A histidine sat at the end of one of the target's strands, just before a tight turn and beside a sheet rich in phenylalanines. The target was a bacterial protein of the PD-(D/E)XK nuclease superfamily, or possibly one domain of it, and the binder was an antibody Fv.

Target sequence: MEDATSHGRIDMAVLHAGRVFLFEFKVVDRQATGQALRQIKDRGYADKYRARGEPIHLVGIEFGRAERNVVGFEVETLGG

Starting design: VH: EVQLVESGGGLVQPGGSLRLSCAASGFTLSIYGMNWVRQAPGKGLEWVSWIFPNIEPPYYADSVKGRFTISRDNAKNSLSLQMNSLRDEDTAVYYCARDALRGDVSGMDVWGQGTTVTVSS VL: DIQMTQSPSSVSASVGDRVTITCRASQGIDKFLAWYQQKPGKAPKFLIYADDDLESGVPSRFSGSGSGTDFTLTISSLQPEDFATYYCLQTHDLPVTFGGGTKVEIK

A model of the two together, with the target as the first chain:
């Protein structure tokens, strides 16, 4: 379920409980890189949701290939 | 297999405290919104609390605000509900439930079997 | 808070009957409503969203409709395993709120 923007597509947008969650998922080798959240911010994925007036949670999730588990999880909240 | 298992229920006197635990398996709890939902005997479902990773503070139903604390332990892949100042009306089966990670509209897609809390003199 | 009024509170029906359950929200919730099925002694189970777009694993006899304030769950041909209590849940605002439930009894 992707949501297209001017700079590409977010992996998942979820509307829940009066909030917008924008998820980006990356697979990394061993350590979190921060690229998932950085991509959400750099590509302006939140722009199409700002007019709603609800908090927007940018959620970057990184899975480690070596760990076979989540190695990075970052949230940044915009507005409200 | 995705699974939630609650524990820690029991009999407690009014004014007492109890800590519920919810163990998650088959998925990484730390990336999901998590809920506690309760059901009094013979009654309907009542939402109690919600937590999402790195979003503070957690949210609570007015009926429990100030008395209950939801928290998570990512290392143990578990959710907790600390219940203080318990009252007769807190008697219920308590469920933990996971928010779905699917596009558009979310709901609670995985539920535990529940743990029973009885508050009685 | 958004109040969810669910009706009827109970219904008694025969196998093969069409059963309709309604939920009304106290204010507009767009399509942010989910239906749950709960059998005696069991946890609630997610069933279907309001607009019926997500039917994975749910028998085709279940369908949801509505938006705004009025929502309907329909069971087109009641089966013995459909004996349960059904709840709607609005997820538009916190606190998320359940309807009061509808108990479906097999006659």
């Amino acid at each position: 379920m992707e949501d297209a923007t001017s700079h590409g597509r977010i992996d998942m947008a979820v509307l829940h409980a009066g909030r917008v969650f924008l998820f980006e998922f990356k697979v990394v080798d061993r350590q979190a890189t921060g690229q998932a959240l950085r991509q959400i911010k750099d590509r302006g994925y939140a722009d199409k949701y700002r007019a709603r007036g609800e908090p927007i949670h940018l959620v970057g999730i990184e899975f480690g290939r070596a760990e076979r588990n989540v190695v990075g999880f970052e949230v940044e909240t915009l507005g409200g | 297999e995705v699974q939630l298992v609650e524990s820690g229920g029991g009999l407690v006197q009014p004014g007492g405290s109890l800590r519920l635990s919810c163990a998650a398996s088959g998925f990484t709890l730390s990336i999901y919104g998590m809920n506690w939902v309760r059901q009094a005997p013979g009654k309907g479902l009542e939402w109690v609390s919600w937590i999402f990773p790195n979003i503070e503070p957690p949210y609570y139903a007015d009926s429990v605000k100030g008395r209950f604390t939801i928290s998570r332990d990512n290392a143990k892949n578990s959710l907790s509900l600390q219940m203080n100042s318990l009252r007769d009306e807190d008697t219920a089966v308590y469920y933990c439930a996971r928010d779905a990670l699917r596009g558009d509209v979310s709901g609670m897609d995985v539920w535990g079997q529940g743990t029973t809390v009885t508050v009685s003199s | 808070d958004i109040q969810m009024t669910q009706s009827p509170s109970s219904v008694s029906a025969s196998v093969g009957d069409r059963v309709t359950i309604t939920c009304r929200a106290s204010q507009g919730i767009d399509k942010f409503l989910a239906w749950y099925q709960q059998k005696p002694g069991k946890a609630p189970k997610f069933l279907i969203y309001a607009d019926d777009d997500l039917e994975s694993g749910v028998p085709s006899r279940f369908s949801g409709s509505g938006s705004g304030t009025d929502f309907t769950l329909t069971i087109s041909s009641l089966q013995p395993e459909d004996f349960a209590t059904y709840y709607c849940l609005q997820t538009h605002d916190l606190p998320v709120t359940f309807g009061g439930g509808t108990k479906v009894e097999i006659k």

All structures and binding effects described here came from computation rather than measurement. Binder residues carry H: for the heavy chain or L: for the light chain and are numbered sequentially along each. Target residues, such as that histidine, His16, have no prefix. Each trial mutated the incumbent, the best design so far, and was compared with it.

## Trial 1: H:54 and H:55

Aspartate in place of H:Asn54, with valine in place of H:Ile55, was predicted to improve binding. In CDR-H2, the aspartate only grazed Phe73 and Val75, where asparagine had rested, while the valine kept the His57 contact and added Val75. H:Phe52 lost touch with Val59, but H:Glu56 gained a salt bridge to Arg19 and a hydrogen bond to His57, which may explain the gain. Both mutations were carried forward, their separate effects unknown.

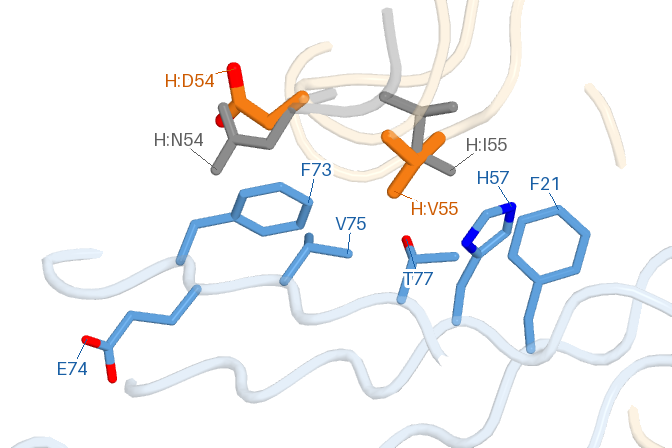
Aspartate at H:54 and valine at H:55 near His57, Phe73 and Val75, with old side chains gray, new ones orange and target residues blue. These views use one predicted model apiece and draw its polar contacts as dashes; only those that persist from model to model count as bonds in the text.

## Trial 2: H:54 and L:91

With tyrosine in place of H:Asp54 and aspartate in place of L:Thr91, predicted binding was much weaker. The CDR-L3 threonine had lain against His16, its backbone hydrogen-bonded to that of Ala17. The variant could not be placed reliably, so its contacts offered no explanation.

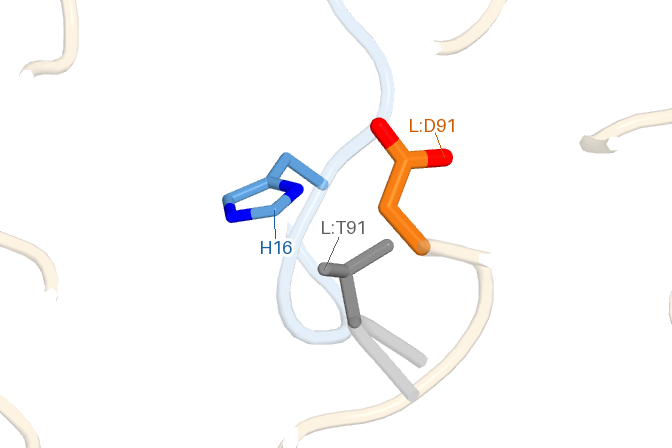
Aspartate in place of L:Thr91, beside His16.

## Trial 3: L:91 and L:96

Valine in place of L:Thr91, together with leucine in place of L:Val96, was favored by the calculation. Valine, shaped like threonine but lacking its hydroxyl, preserved the His16 and Ala17 contacts. The longer leucine reached Ala17, whereas L:Val96 had had no steady partner. The pair may have given the turn a better nonpolar seat, and both joined the incumbent.

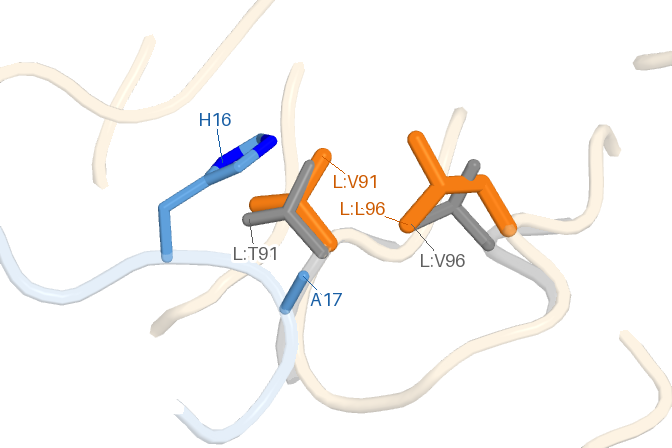
Valine at L:91 and leucine at L:96, with His16 and Ala17.

## Trial 4: H:106

Methionine in place of H:Ser106 was predicted to impair binding. The CDR-H3 serine had only brushed Leu15 and His16. Methionine settled against Val14 and His16, but H:Asp99 lost its hydrogen bond and packing with that histidine. The added nonpolar contact apparently displaced something more valuable.

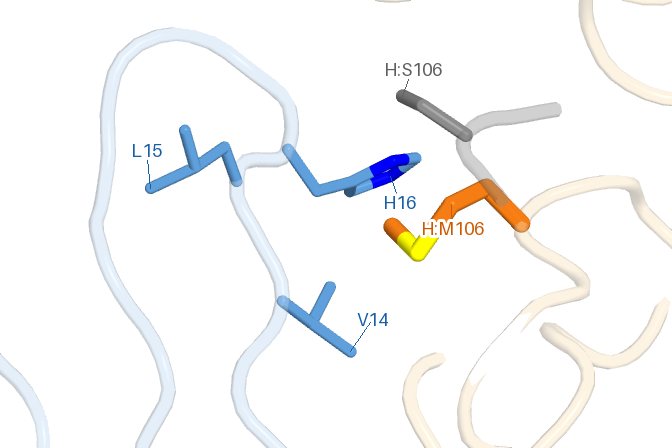
Methionine in place of H:Ser106, near Val14, Leu15 and His16.

## Trial 5: H:102 and L:91

The calculation strongly disfavored phenylalanine in place of H:Arg102 combined with alanine in place of L:Val91. Where arginine had skimmed Met12 and Val14, the ring lay against Met12, Phe23 and Phe25, and H:Glu56 also gained packing with Arg19. Alanine kept the backbone bond to Ala17 but no longer reached His16. That loss may have outweighed the gains, although the phenylalanine could also have been costly.

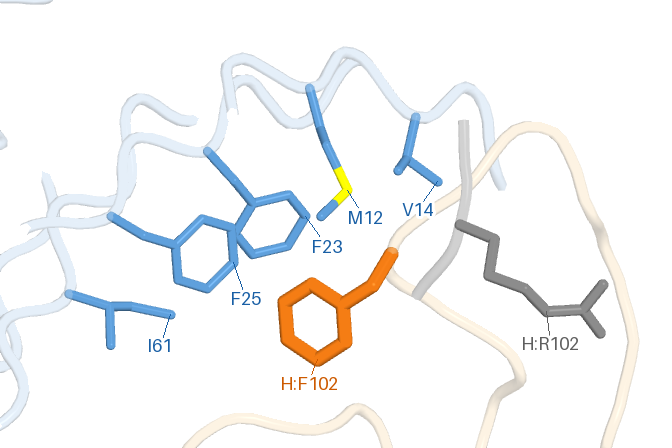
Phenylalanine in place of H:Arg102, near Met12, Phe23 and Phe25.

## Trial 6: H:103

Isoleucine in place of H:Gly103 was predicted to be neutral. Glycine had made glancing contact with Met12 and Ala13, while isoleucine rested against Asp3 and Met12. Fuller contact brought no evident advantage, and the incumbent kept its glycine.

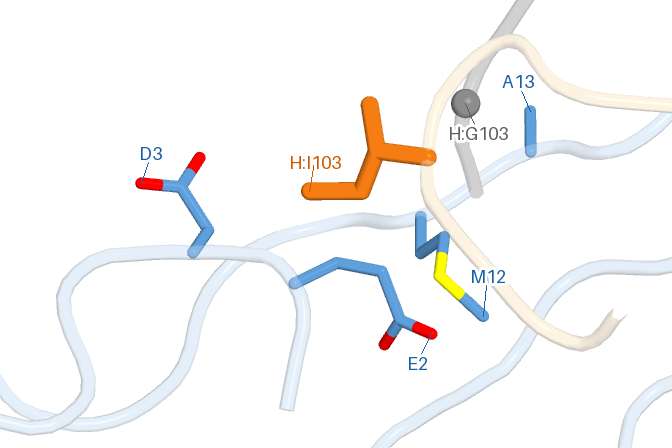
Isoleucine in place of H:Gly103, near Asp3, Met12 and Ala13.

## Trial 7: H:105 and L:91

Serine in place of both H:Val105 and L:Val91 was predicted to diminish binding. H:105 went from no steady contact to a light touch on Val14, Leu15 and His16. At L:91, serine retained the Ala17 backbone bond but, like alanine, lost His16. A small side chain there may have been insufficient, though the effect was not isolated.

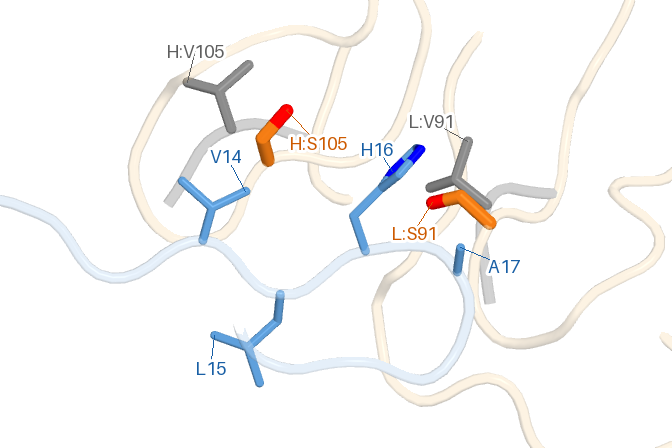
Serines at H:105 and L:91, with Val14, Leu15, His16 and Ala17.

## Trial 8: H:52 and L:91

Isoleucine in place of H:Phe52, paired with alanine in place of L:Val91, was predicted to be highly deleterious. The phenylalanine had covered Phe21, Phe23 and Val59 in the incumbent, and the valine had supported His16. No dependable binding geometry emerged, perhaps because two parts of the interface lost bulk at once.

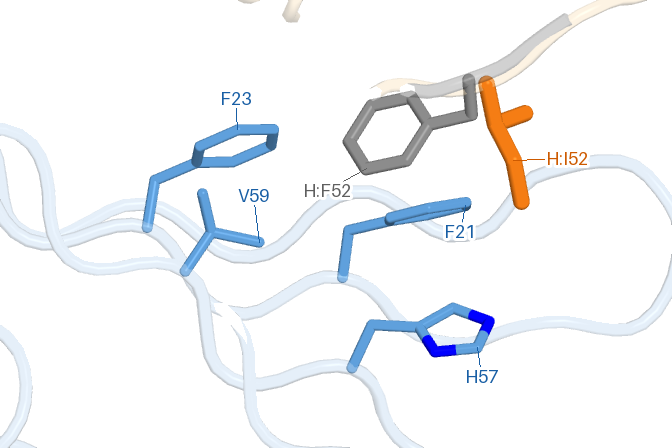
Isoleucine in place of H:Phe52, near Phe21, Phe23, His57 and Val59.

## Trial 9: H:59 and L:91

Aspartate in place of H:Tyr59 and tryptophan in place of L:Val91 made predicted binding far weaker. Tyrosine had hydrogen-bonded to Arg19 and lain against it; aspartate, despite its complementary charge, scarcely reached it. Tryptophan kept the His16 and Ala17 contacts and added Leu15, while H:Glu56 gained packing with Arg19. The lost tyrosine, the bulky indole or both could have been responsible.

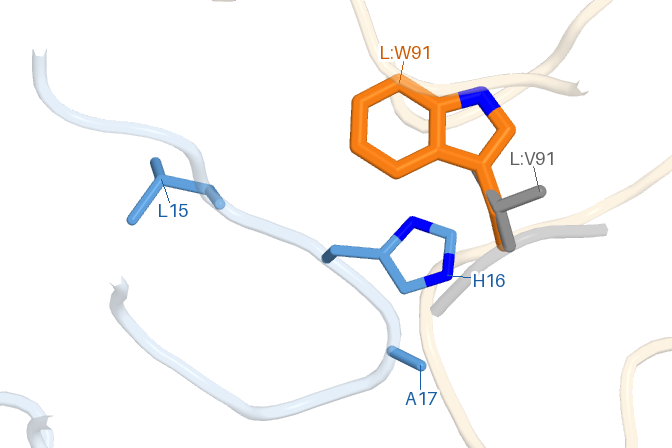
Tryptophan in place of L:Val91, with Leu15, His16 and Ala17.

## Trial 10: H:52

Asparagine in place of H:Phe52 was strongly disfavored by the calculation. The variant's position on the target was uncertain, but a small polar amide was presumably a poor substitute for a ring among Phe21, Phe23 and Val59. This single mutation implicated H:52 directly, as trial 8 could not.

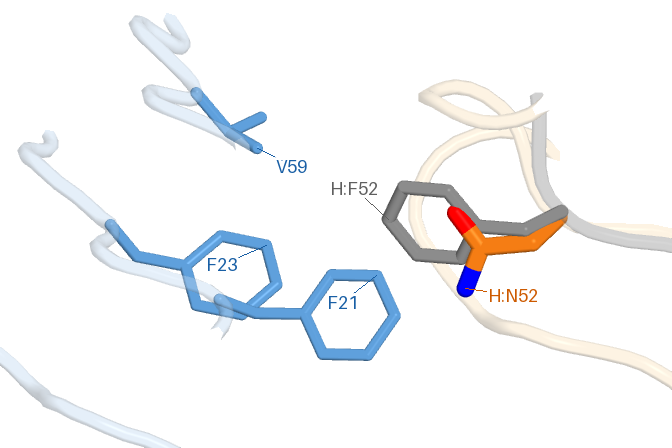
Asparagine in place of H:Phe52, overlaid on the earlier design's pose, with Phe21, Phe23 and Val59.

## Trial 11: L:91

Lysine in place of L:Val91 was predicted to impair binding severely. Valine had fitted against His16 and bonded to Ala17, whereas lysine yielded no trustworthy complex. A long, charged side chain was probably hard to accommodate where the two backbones met.

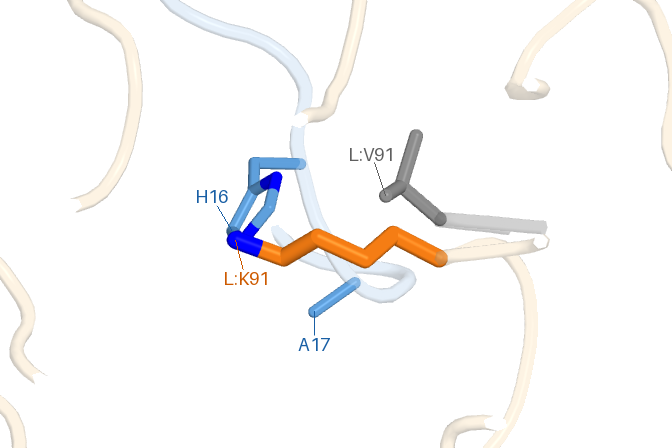
Lysine in place of L:Val91, overlaid on the earlier design's pose, with His16 and Ala17.

## Trial 12: H:101

Isoleucine in place of H:Leu101 was predicted to boost binding. This CDR-H3 side chain stayed against Phe23 and exchanged Met12 for Phe25. Since the two residues are isomers, the gain likely came from shape, with branching nearer the backbone suiting this aromatic surface. The mutation was retained.

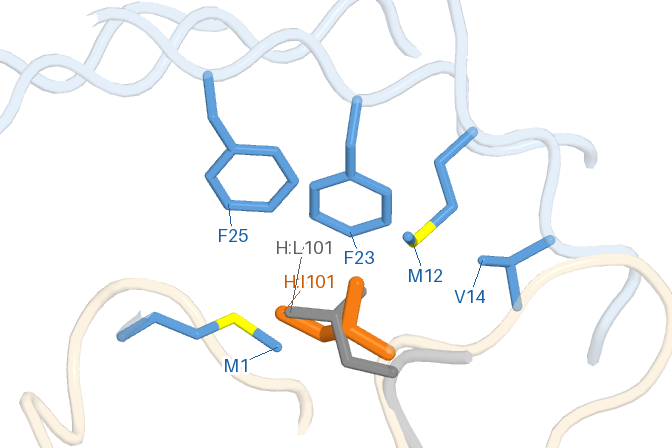
Isoleucine in place of H:Leu101, near Met12, Phe23 and Phe25.

## Trial 13: H:31

With tyrosine in place of H:Ile31, predicted binding was much weaker. The CDR-H1 isoleucine had nestled among Ile61, Val70 and Phe73. No reliable arrangement was found for the variant; the large, polar-tipped ring may not have fitted that patch.

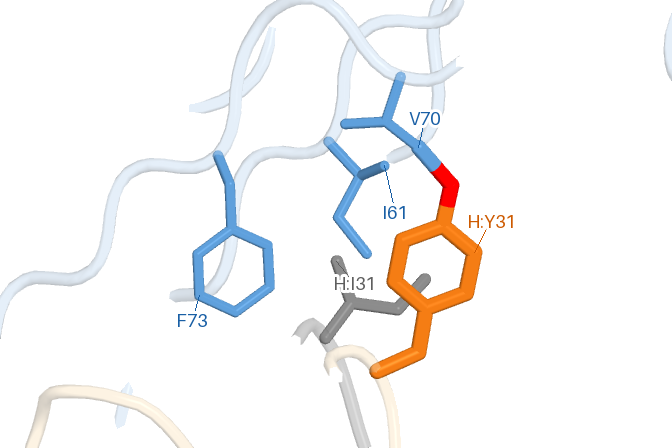
Tyrosine in place of H:Ile31, with Ile61, Val70 and Phe73.

## Trial 14: H:31 and H:104

Asparagine in place of H:Ile31, along with tyrosine in place of H:Asp104, was predicted to diminish binding greatly. The aspartate's backbone had hydrogen-bonded to those of Ala13 and Leu15, and the new complex was too uncertain to show whether that pairing survived. Losing the isoleucine's nonpolar fit would agree with trial 13, but either mutation could have contributed.

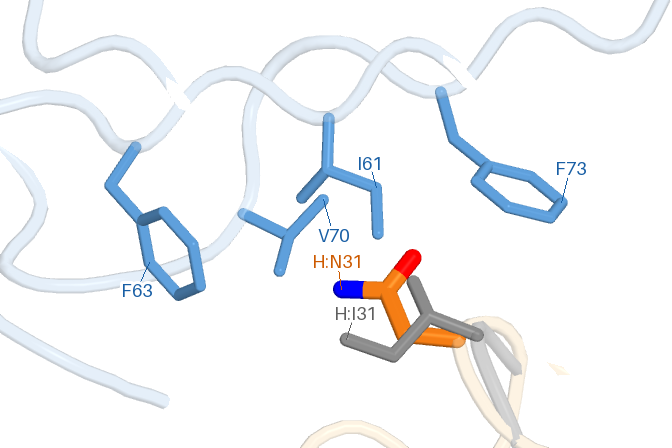
Asparagine in place of H:Ile31, overlaid on the earlier design's pose, with Ile61, Val70 and Phe73.

## Trial 15: H:53

Glycine in place of H:Pro53 was predicted to be beneficial. Proline had leaned on Phe73, which glycine only grazed, but neighboring H:Phe52 gained contact with Val75. A more flexible backbone may have let that ring settle better on the sheet. The mutation was kept.

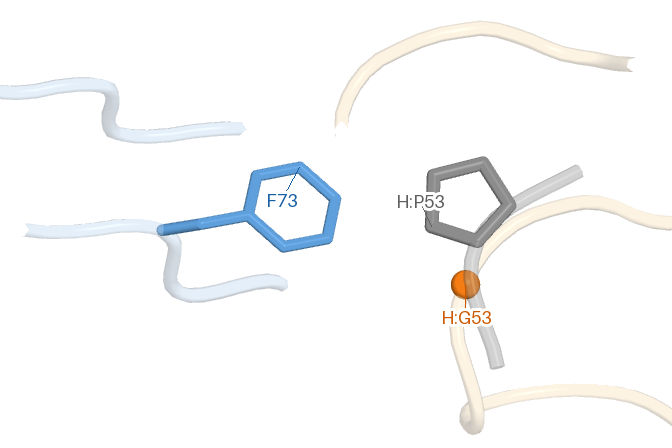
Glycine in place of H:Pro53, beside Phe73.

## The final design

The trial 15 variant was the best overall, with predicted binding far stronger than at the start and a confidently modelled interface. Its mutations were H:Gly53, H:Asp54, H:Val55, H:Ile101, L:Val91 and L:Leu96.

Final design: VH: EVQLVESGGGLVQPGGSLRLSCAASGFTLSIYGMNWVRQAPGKGLEWVSWIFGDVEPPYYADSVKGRFTISRDNAKNSLSLQMNSLRDEDTAVYYCARDAIRGDVSGMDVWGQGTTVTVSS VL: DIQMTQSPSSVSASVGDRVTITCRASQGIDKFLAWYQQKPGKAPKFLIYADDDLESGVPSRFSGSGSGTDFTLTISSLQPEDFATYYCLQVHDLPLTFGGGTKVEIK

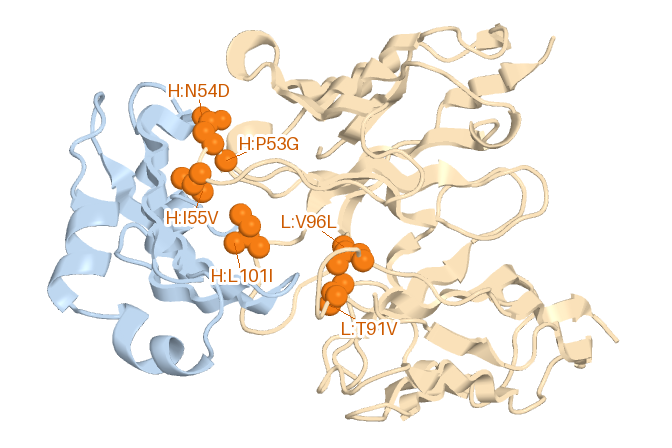
The whole final complex, with the target pale blue, the binder pale orange and side chains that differ from the start as orange spheres.

## What the target wanted

The predictions favored well-fitted nonpolar side chains on the target's strands: isoleucine at H:31 against Ile61, Val70 and Phe73, phenylalanine at H:52 among Phe21, Val59, Phe73 and Val75, with glycine next door, and isoleucine at H:101 against Phe23. At His16 and Ala17, they favored a compact valine at L:91 paired with leucine at L:96.

Polar contacts completed the modelled interface. H:Glu56 and H:Tyr59 engaged Arg19, H:Asp99 held His16, and H:Thr28 met Asn69, while H:104, L:91 and L:92 bonded to the target's backbone.

The predictions argued against tyrosine at H:31, a small polar residue at H:52, lysine at L:91 and methionine at H:106. Smaller, acidic or aromatic residues at L:91 also fared poorly, though only in paired mutations. Added contact alone was an unreliable guide, and the calculation generally preferred modest changes of shape that left the hydrogen bonds intact.